# Reading a minibinder interface on a DUF1850 protein

The target is a DUF1850 domain-containing protein from Actinomycetes, and the sequence here may be just one domain of it. The site is a stretch of strands and loops offering histidines, arginines and nonpolar side chains to a helical binder of 64 residues.

Target sequence: MLTVLLSDSAGPGPAWFGAREHETGDVLLSLPVELGQRVELVHTHSVHRRPVHEVYSVSVSDGLLMEEIRFDAHGANLPSGPETIGGVTTTFERVASGYRADHHGRPLGTVRMVVGSRDVDHRLVVADKEIRLLDLAEPGTRIELYTWTHLRDPGE

Starting binder: MSKKYTPEEIIELAREALESDEAFDFYVDVVMEQYPDRDFALHVSANPNVFLVDPDLIDELRSQ

The predicted pose of the binder on its target:
């Protein structure tokens, strides 16, 4: 297992974004970020070979927020339409590059996921960095994407 | 696990996986057991937090 430290001149930001192994809590990635920082998880769809973009943001109190998903559709495929998840109704729309599902900052807290194969090739795009998840863990590893902030009251 | 879940049931498990560590682990265990093609199973289990990432997912599940 490889732990990657991506900042040589780490100053404290107001927040941090990270990845950790789900079972053990072992830290795989830790980056200083700003509150509201957009984090993209990008992957190549293994069947259609088209990119899928999942966009999150870093919040003060709700962990990661789900902002939007963008993906392509071929031909005359009908869009799925809006959906209600956890009390948030998504906005589904056709855009120039395909489709967009707007989740309006739906609170997620910690994002649980499985690292995909090299054909999927998950990449995190955050703070002008691109990090391949396969550089951090083997395919099939269960991981958590998470955030923490210096603005929390540490002492109650 | 001897039970085989329908594609619709798999999608419902994926939605439930958002709710807890236990539900997430159950979903991933089911997918990894039911779909022996490892690359396919990894694809299905990868991002349960976003159910509309692939609008063809039902068809892919049925093809297995």
């Amino acid at each position: 297992m490889l732990t990657v430290l991506l900042s040589d001149s780490a100053g404290p930001g107001p927040a941090w974004f990270g990845a950790r192994e789900h079972e053990t809590g072992d830290v795989l990635l830790s980056l200083p970020v700003e509150l509201g920082q957009r984090v993209e998880l990008v992957h190549t769809h293994s069947v259609h070979r088209r990119p899928v973009h999942e966009v999150y943001s870093v919040s003060v109190s709700d962990g990661l927020l789900m902002e939007e998903i963008r993906f392509d559709a071929h031909g005359a495929n009908l869009p799925s339409g809006p959906e209600t998840i956890g009390g948030v109704t998504t906005t589904f729309e056709r855009v120039a590059s395909g489709y967009r599902a707007d989740h309006h900052g739906r609170p997620l807290g910690t994002v649980r996921m499985v690292v995909g194969s090299r054909d999927v090739d998950h990449r995190l795009v955050v703070a002008d960095k691109e990090i391949r998840l396969l550089d951090l863990a083997e395919p099939g590893t269960r991981i958590e994407l998470y955030t923490w902030t210096h603005l929390r009251d540490p002492g109650e | 696990m001897s039970k085989k879940y329908t594609p619709e049931e798999i999608i419902e498990l994926a939605r439930e996986a958002l709710e807890s560590d236990e539900a997430f682990d159950f979903y991933v265990d089911v997918v990894m057991e039911q779909y022996p093609d490892r690359d396919f199973a990894l694809h299905v289990s990868a991002n349960p937090n976003v159910f509309l990432v692939d609008p063809d997912l039902i068809d892919e599940l049925r093809s297995q």

All structures and outcomes here are a model's predictions, not measurements, and real binding may differ. Each mutant is compared with the parent sequence, meaning the best design so far.

## S45A and A46G

In the binder's third helix, S45 grazes target V114, and A46 makes a backbone-to-backbone hydrogen bond with it. What happens when both side chains shrink?

Result: By the model, this mutant is much less likely to bind, and its position on the target is uncertain. Glycine can still form the backbone bond, but its flexibility may loosen the helix that presents it.

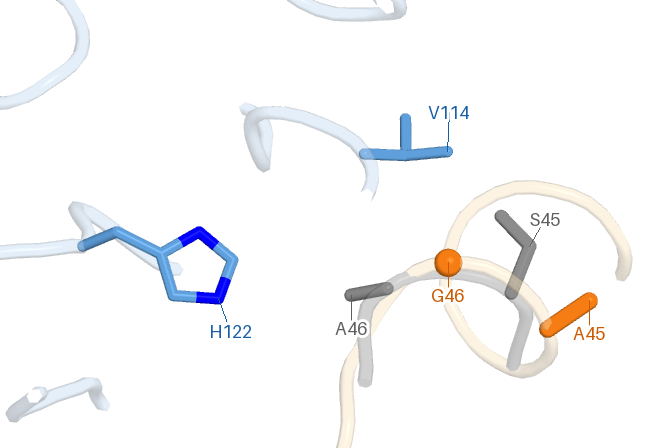
A46G and S45A near target V114 and H122, with old side chains gray, new ones orange and target residues blue. Here and below, any dashes link polar atoms that lie close in one sampled model; the discussion ignores those that don't recur across predictions.

## D21N and N49D

Binder D21, in helix 2, touches target H22 and forms a salt bridge with R112, close to the like-charged E144. Binder N49, in helix 4, hydrogen-bonds with target R106 and R112. Can an acid and an amide trade places?

Result: Predicted binding becomes less likely. The binder shifts, N21 has a hydrogen bond to target R112 in place of the salt bridge, and D49 lies near target E83. Weaker attraction and new repulsion could both contribute.

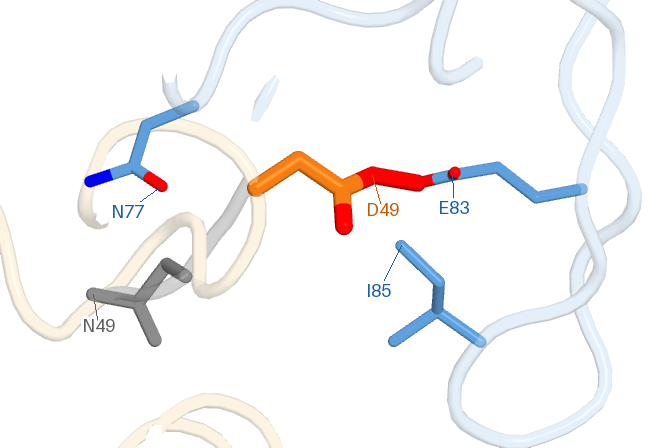
N49D near target N77, E83 and I85, with the old binder laid onto the new pose.

## F24Y and E60I

Binder F24, in helix 2, rests against target H22, R112, M113 and R142, while E60, in helix 5, touches target V47. How do an added hydroxyl and a nonpolar replacement fare?

Result: The model finds binding about as likely as before, so the parent sequence stays. In a shifted pose, Y24 still meets target R112 and M113 and hydrogen-bonds to the M113 backbone. I60 still touches target V47. Keeping a ring at 24 may preserve the fit.

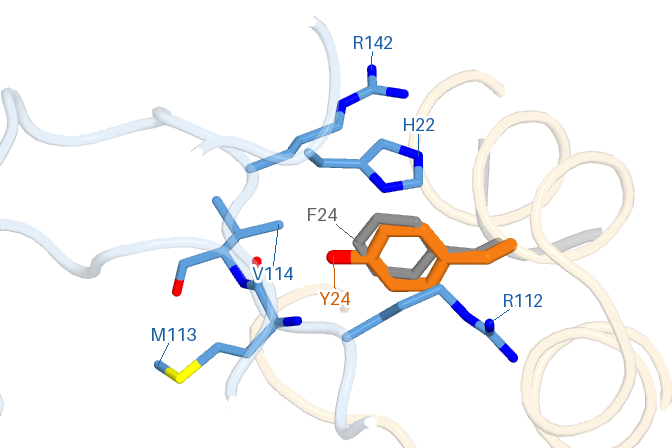
F24Y among target H22, R112, M113, V114 and R142.

## F24K, D29F and L42E

Near the F24 ring, binder D29 forms a salt bridge with target R142. In helix 3, L42 lies against target S117 and P139. What if charged and nonpolar character are exchanged at all three?

Result: The predicted chance of binding falls sharply, and no dependable pose emerges. Lysine between target R112 and R142 would plausibly be repelled, but the lost salt bridge and leucine are also candidates.

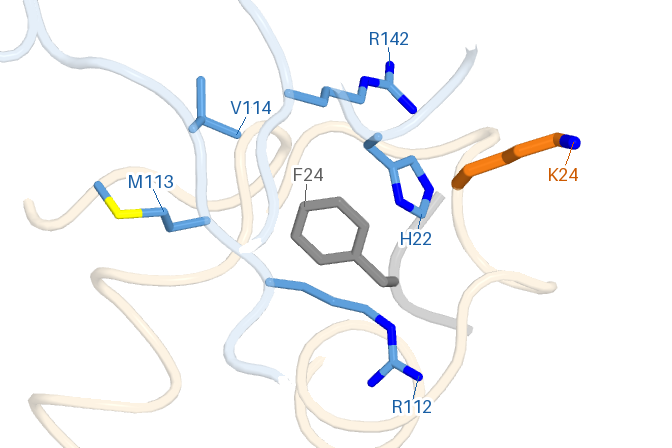
F24K near target R112, M113 and R142, with the mutant laid onto the earlier pose.

## D21E, D39R and D54F

Binder D21 pairs with target R112, D39 in helix 3 sits near the like-charged target D119, and loop residue D54 brushes target H48. What follows from replacing all three aspartates?

Result: This mutant is less likely to bind, by the model. The pose moves, and E21 loses the salt bridge while staying near target E144. Neither R39 nor F54 finds a lasting partner. The reach of the acid at 21 may matter as well as its charge.

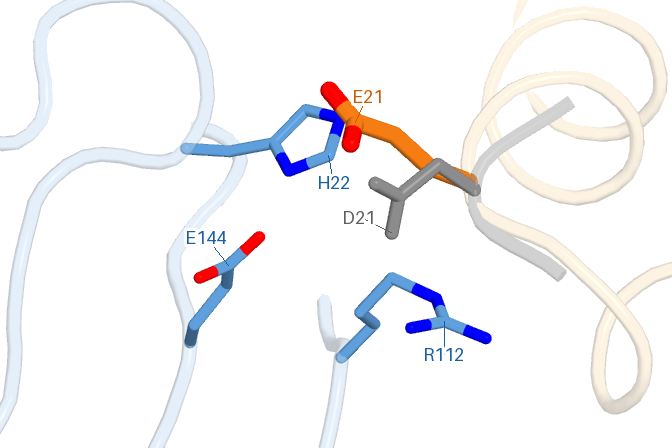
D21E beside target H22, R112 and E144.

## D39Y, N47P and D54N

Binder N47, in the loop after helix 3, hydrogen-bonds to target E54. How does proline do there, combined with neutral residues at D39, near target D119, and D54, beside target H48?

Result: Binding is predicted to be less likely, with no clear placement for the binder. Proline cannot supply asparagine's hydrogen bond and restricts the backbone, though the other replacements may share responsibility.

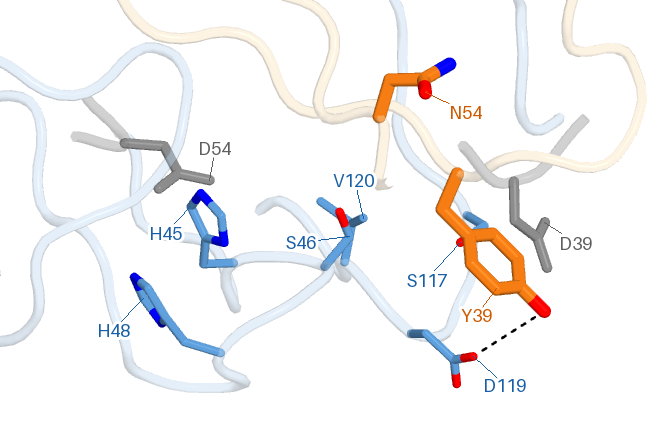
D39Y and D54N with target H45, H48, S117 and D119.

## R15G and F24E

Binder R15, in helix 1, has no regular contact with the target, whereas F24 lies against target R112 and R142. Can an acid stand in for the ring between these arginines, with glycine at 15?

Result: The model makes this mutant far less likely to bind and cannot place it reliably. Mutants with either charge at 24 have now fared badly, suggesting that the ring's broad surface matters. Glycine may also destabilize helix 1.

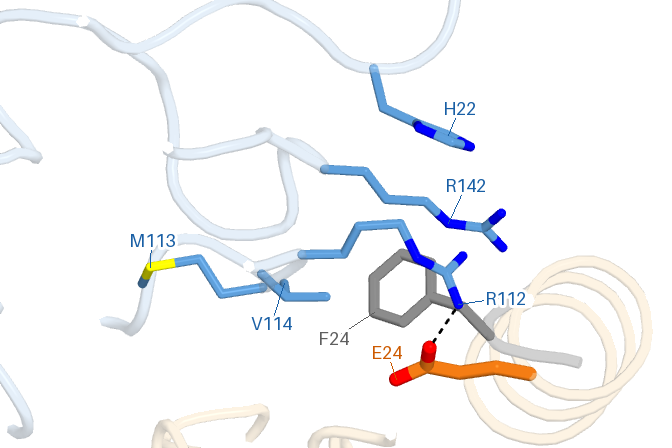
F24E near target H22, R112, M113 and R142.

## H43D and N49L

Binder H43, in helix 3, leans on target H45, and binder N49 hydrogen-bonds with target R106 and R112. What do an aspartate and a leucine make of these positions?

Result: The mutant is much more likely to bind, by the model, and becomes the parent sequence. The binder repositions, with D43 hydrogen-bonding to target H43 and to both the side chain and backbone of target S46. L49 nestles against target M66, I85, H103 and R106.

A compact acceptor seems to suit the polar loop, and leucine the more nonpolar patch. Since they arrive together, neither can take sole credit.

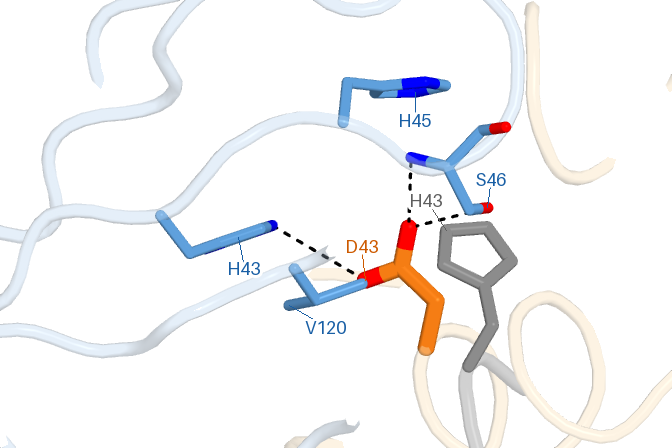
H43D beside target H43, H45, S46 and V120.

## L42F, D43R and L49D

Binder L42 now touches target G116 and S117, D43 bonds to target H43 and S46, and L49 covers the patch around target M66. How do a ring and two charge changes work here?

Result: Binding becomes far less likely in the prediction, and the pose is unresolved. Arginine cannot accept hydrogen bonds as aspartate does, an acid may suit the leucine's patch poorly, and phenylalanine could crowd the target loop.

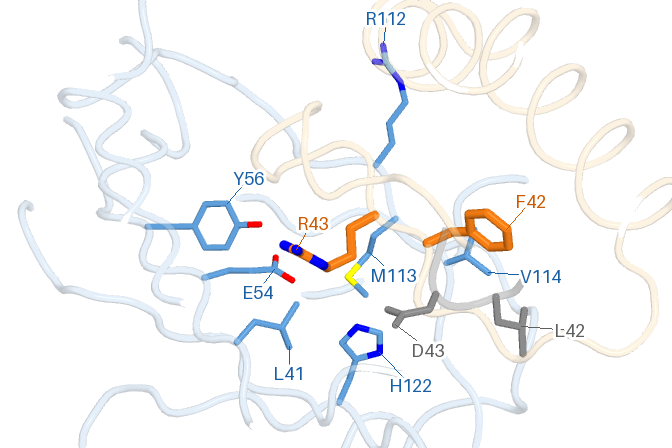
D43R and L42F, laid onto the earlier pose, with target E54, Y56, V114 and H122.

## V28W and R38I

Binder V28, in helix 2, fits against target V114 and R142. Binder R38, in helix 3, hydrogen-bonds to the backbone of target P139. What comes of tryptophan and isoleucine?

Result: The model rates this mutant much less likely to bind. W28 touches only target V114, I38 has no consistent partner, and the shifted binder loses the backbone bond between its A46 and target V114. The bulky tryptophan may pry this region apart.

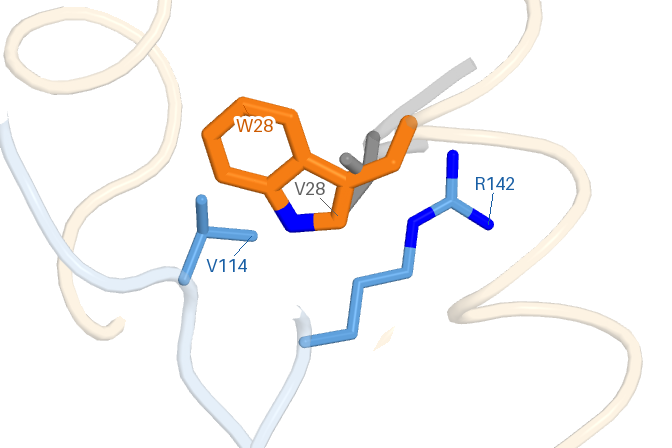
V28W next to target V114 and R142.

## E19Q, S20K and A46E

Binder E19, in helix 1, makes no persistent target contact, loop residue S20 skims target R112, and A46 holds the backbone bond to target V114. How does the site respond to these three replacements?

Result: A steep drop in the predicted likelihood of binding follows, without a trustworthy pose. Glutamate may be too large where the backbones meet, and lysine could repel target R112.

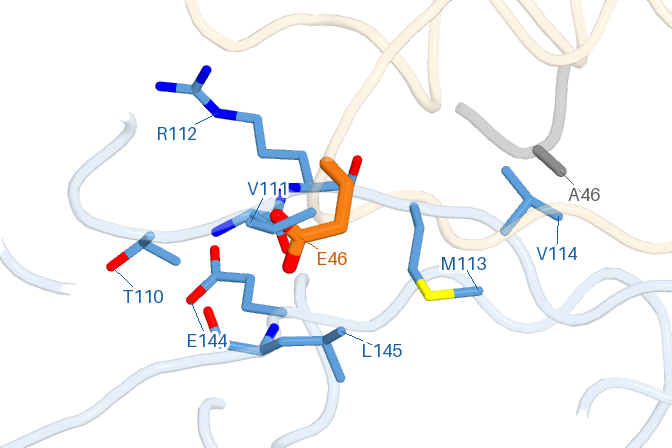
A46E near target R112, M113 and V114, with the mutant laid onto the earlier pose.

## D21P and L52Q

Binder D21 pairs with target R112, and L52, in helix 4, rests on target I85. What do proline and glutamine bring?

Result: By the model, binding is less likely. P21 touches target R112 without a salt bridge, Q52 only grazes target E83 and I85, and binder D43 loses its bond to target H43. Every replacement of D21 has removed the salt bridge in a poorer mutant, which suggests it is useful, although none is tested alone.

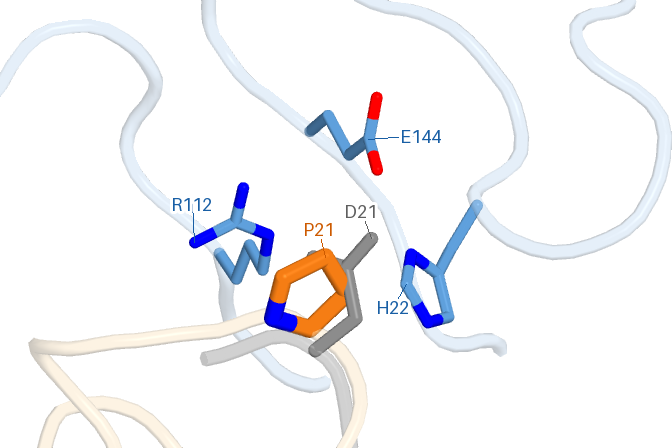
D21P near target H22, R112 and E144.

## R38E, S45A and V53E

Binder R38 bonds to the target P139 backbone, and S45 grazes target V114. Binder V53, in helix 4, lies against target F71, F92 and A101, with a backbone bond to target Y99. What happens with two new acids and an alanine?

Result: This mutant is more likely to bind, by the model, and takes over as the parent sequence. E53 keeps the contacts with target F71, F92 and Y99 and adds a hydrogen bond to H103. Its carbon stem may substitute for valine while its tip reaches a polar partner, though its own contribution is not isolated.

E38 has no stable contact, and A45 still grazes target V114. Their presence here points toward V28W and A46G as the likelier causes of those earlier losses.

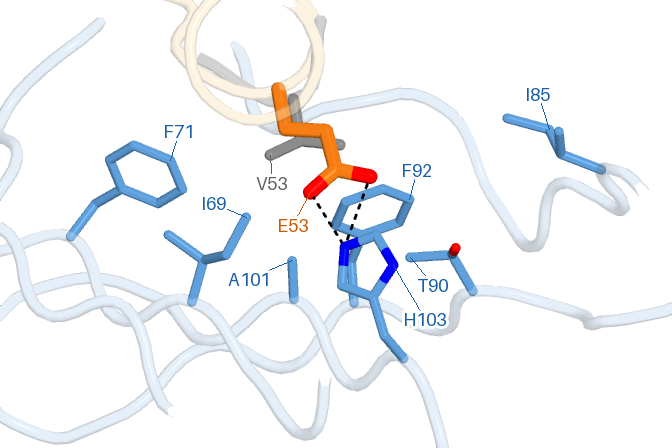
V53E among target F71, F92, A101 and H103.

## S20T and A45L

Binder S20 lightly touches target R112, as A45 does target V114. What is the effect of enlarging both?

Result: The model's verdict is that binding is less likely. T20 remains marginal, while L45 makes fuller contact with target V114. Binder F40 leaves target V47, but other contacts appear, so the contacts do not readily explain the decline.

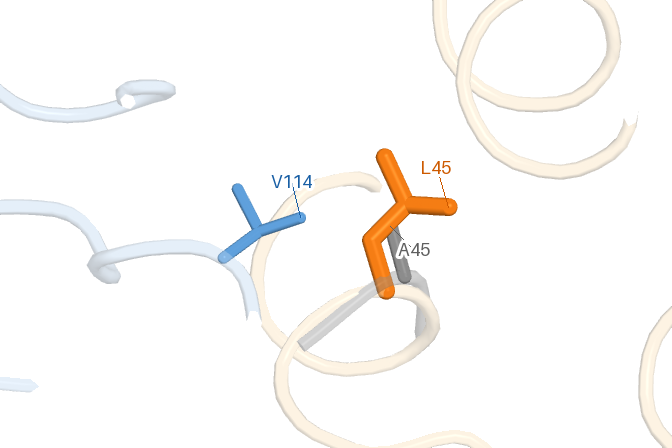
A45L beside target V114.

## D25N and D29N

In helix 2, binder D25 and D29 form salt bridges with target R142, and D25 also hydrogen-bonds to target H22. What if both become amides?

Result: The predicted likelihood of binding is essentially unchanged, and the parent sequence is retained. Both asparagines hydrogen-bond to target R142, and N25 keeps the bond to H22. Hydrogen bonding appears sufficient here without the charges.

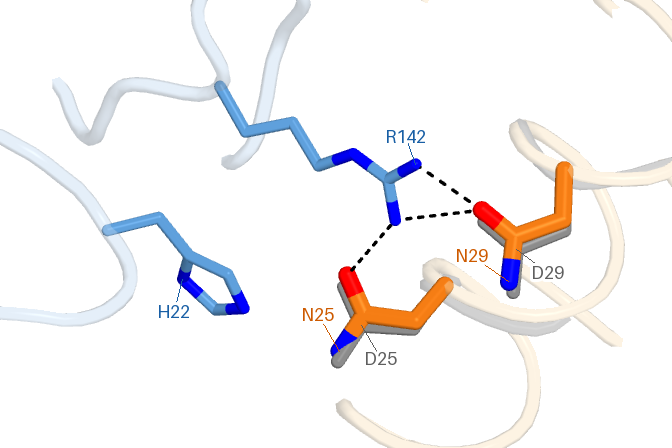
D25N and D29N with target H22 and R142.

## D43E, E53R and L57F

Binder D43 bonds to target H43 and S46, E53 bonds to target H103, and L57, in helix 5, touches target H45. How do three larger side chains fare?

Result: This mutant is far less likely to bind, by the model. E43 keeps its hydrogen bonds, and F57 touches target H45 and V47. R53 gains a salt bridge to target E83 and a hydrogen bond to T90, but loses H103 and approaches the positive R106. Repulsion or crowding may outweigh the gains, though the contacts leave the size of the loss unexplained.

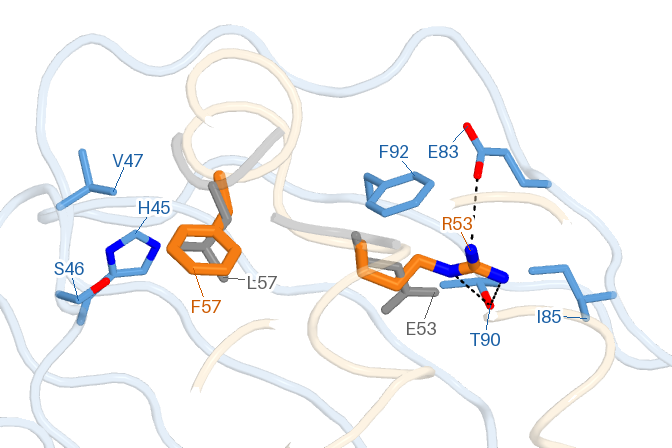
E53R and L57F with target H45, V47, E83, T90 and F92.

## What this target asks of a binder

The best design carries H43D and N49L together with R38E, S45A and V53E. By the model, it is much more likely to bind than the starting binder, and its interface is confidently predicted.

Final binder: MSKKYTPEEIIELAREALESDEAFDFYVDVVMEQYPDEDFALDVAANPLVFLEDPDLIDELRSQ

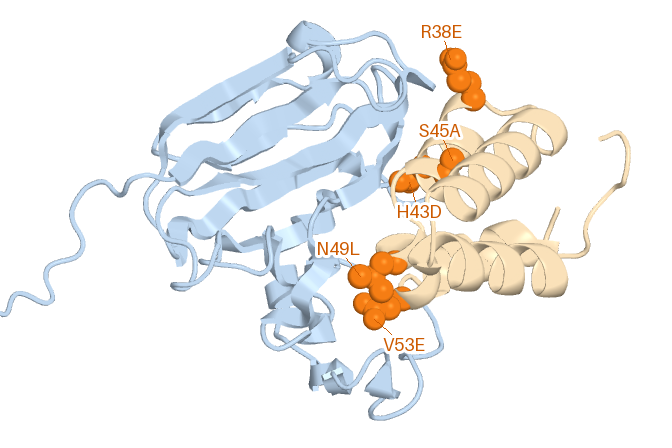
The whole final complex, with the target pale blue, the binder pale orange and side chains that differ from the start as orange spheres.

Most of these preferences are inferred from combined replacements. In binder helix 2, the predictions favor aspartate at 21 for target R112, an aromatic ring at 24, a compact nonpolar residue at 28, and acids or amides at 25 and 29 for target R142.

Further along the binder, they favor leucine at 42, aspartate at 43 for target H43 and S46, a small residue at 45, alanine at 46 beside target V114, and asparagine at 47 for target E54. Leucine at 49 and glutamate at 53 both meet target H103, with E53 also lying against target F71 and F92.

The predictions argue against charge at binder position 24, bulk at 28 or 45, glycine or glutamate at 46, aspartate at 49, and arginine at 43 or 53.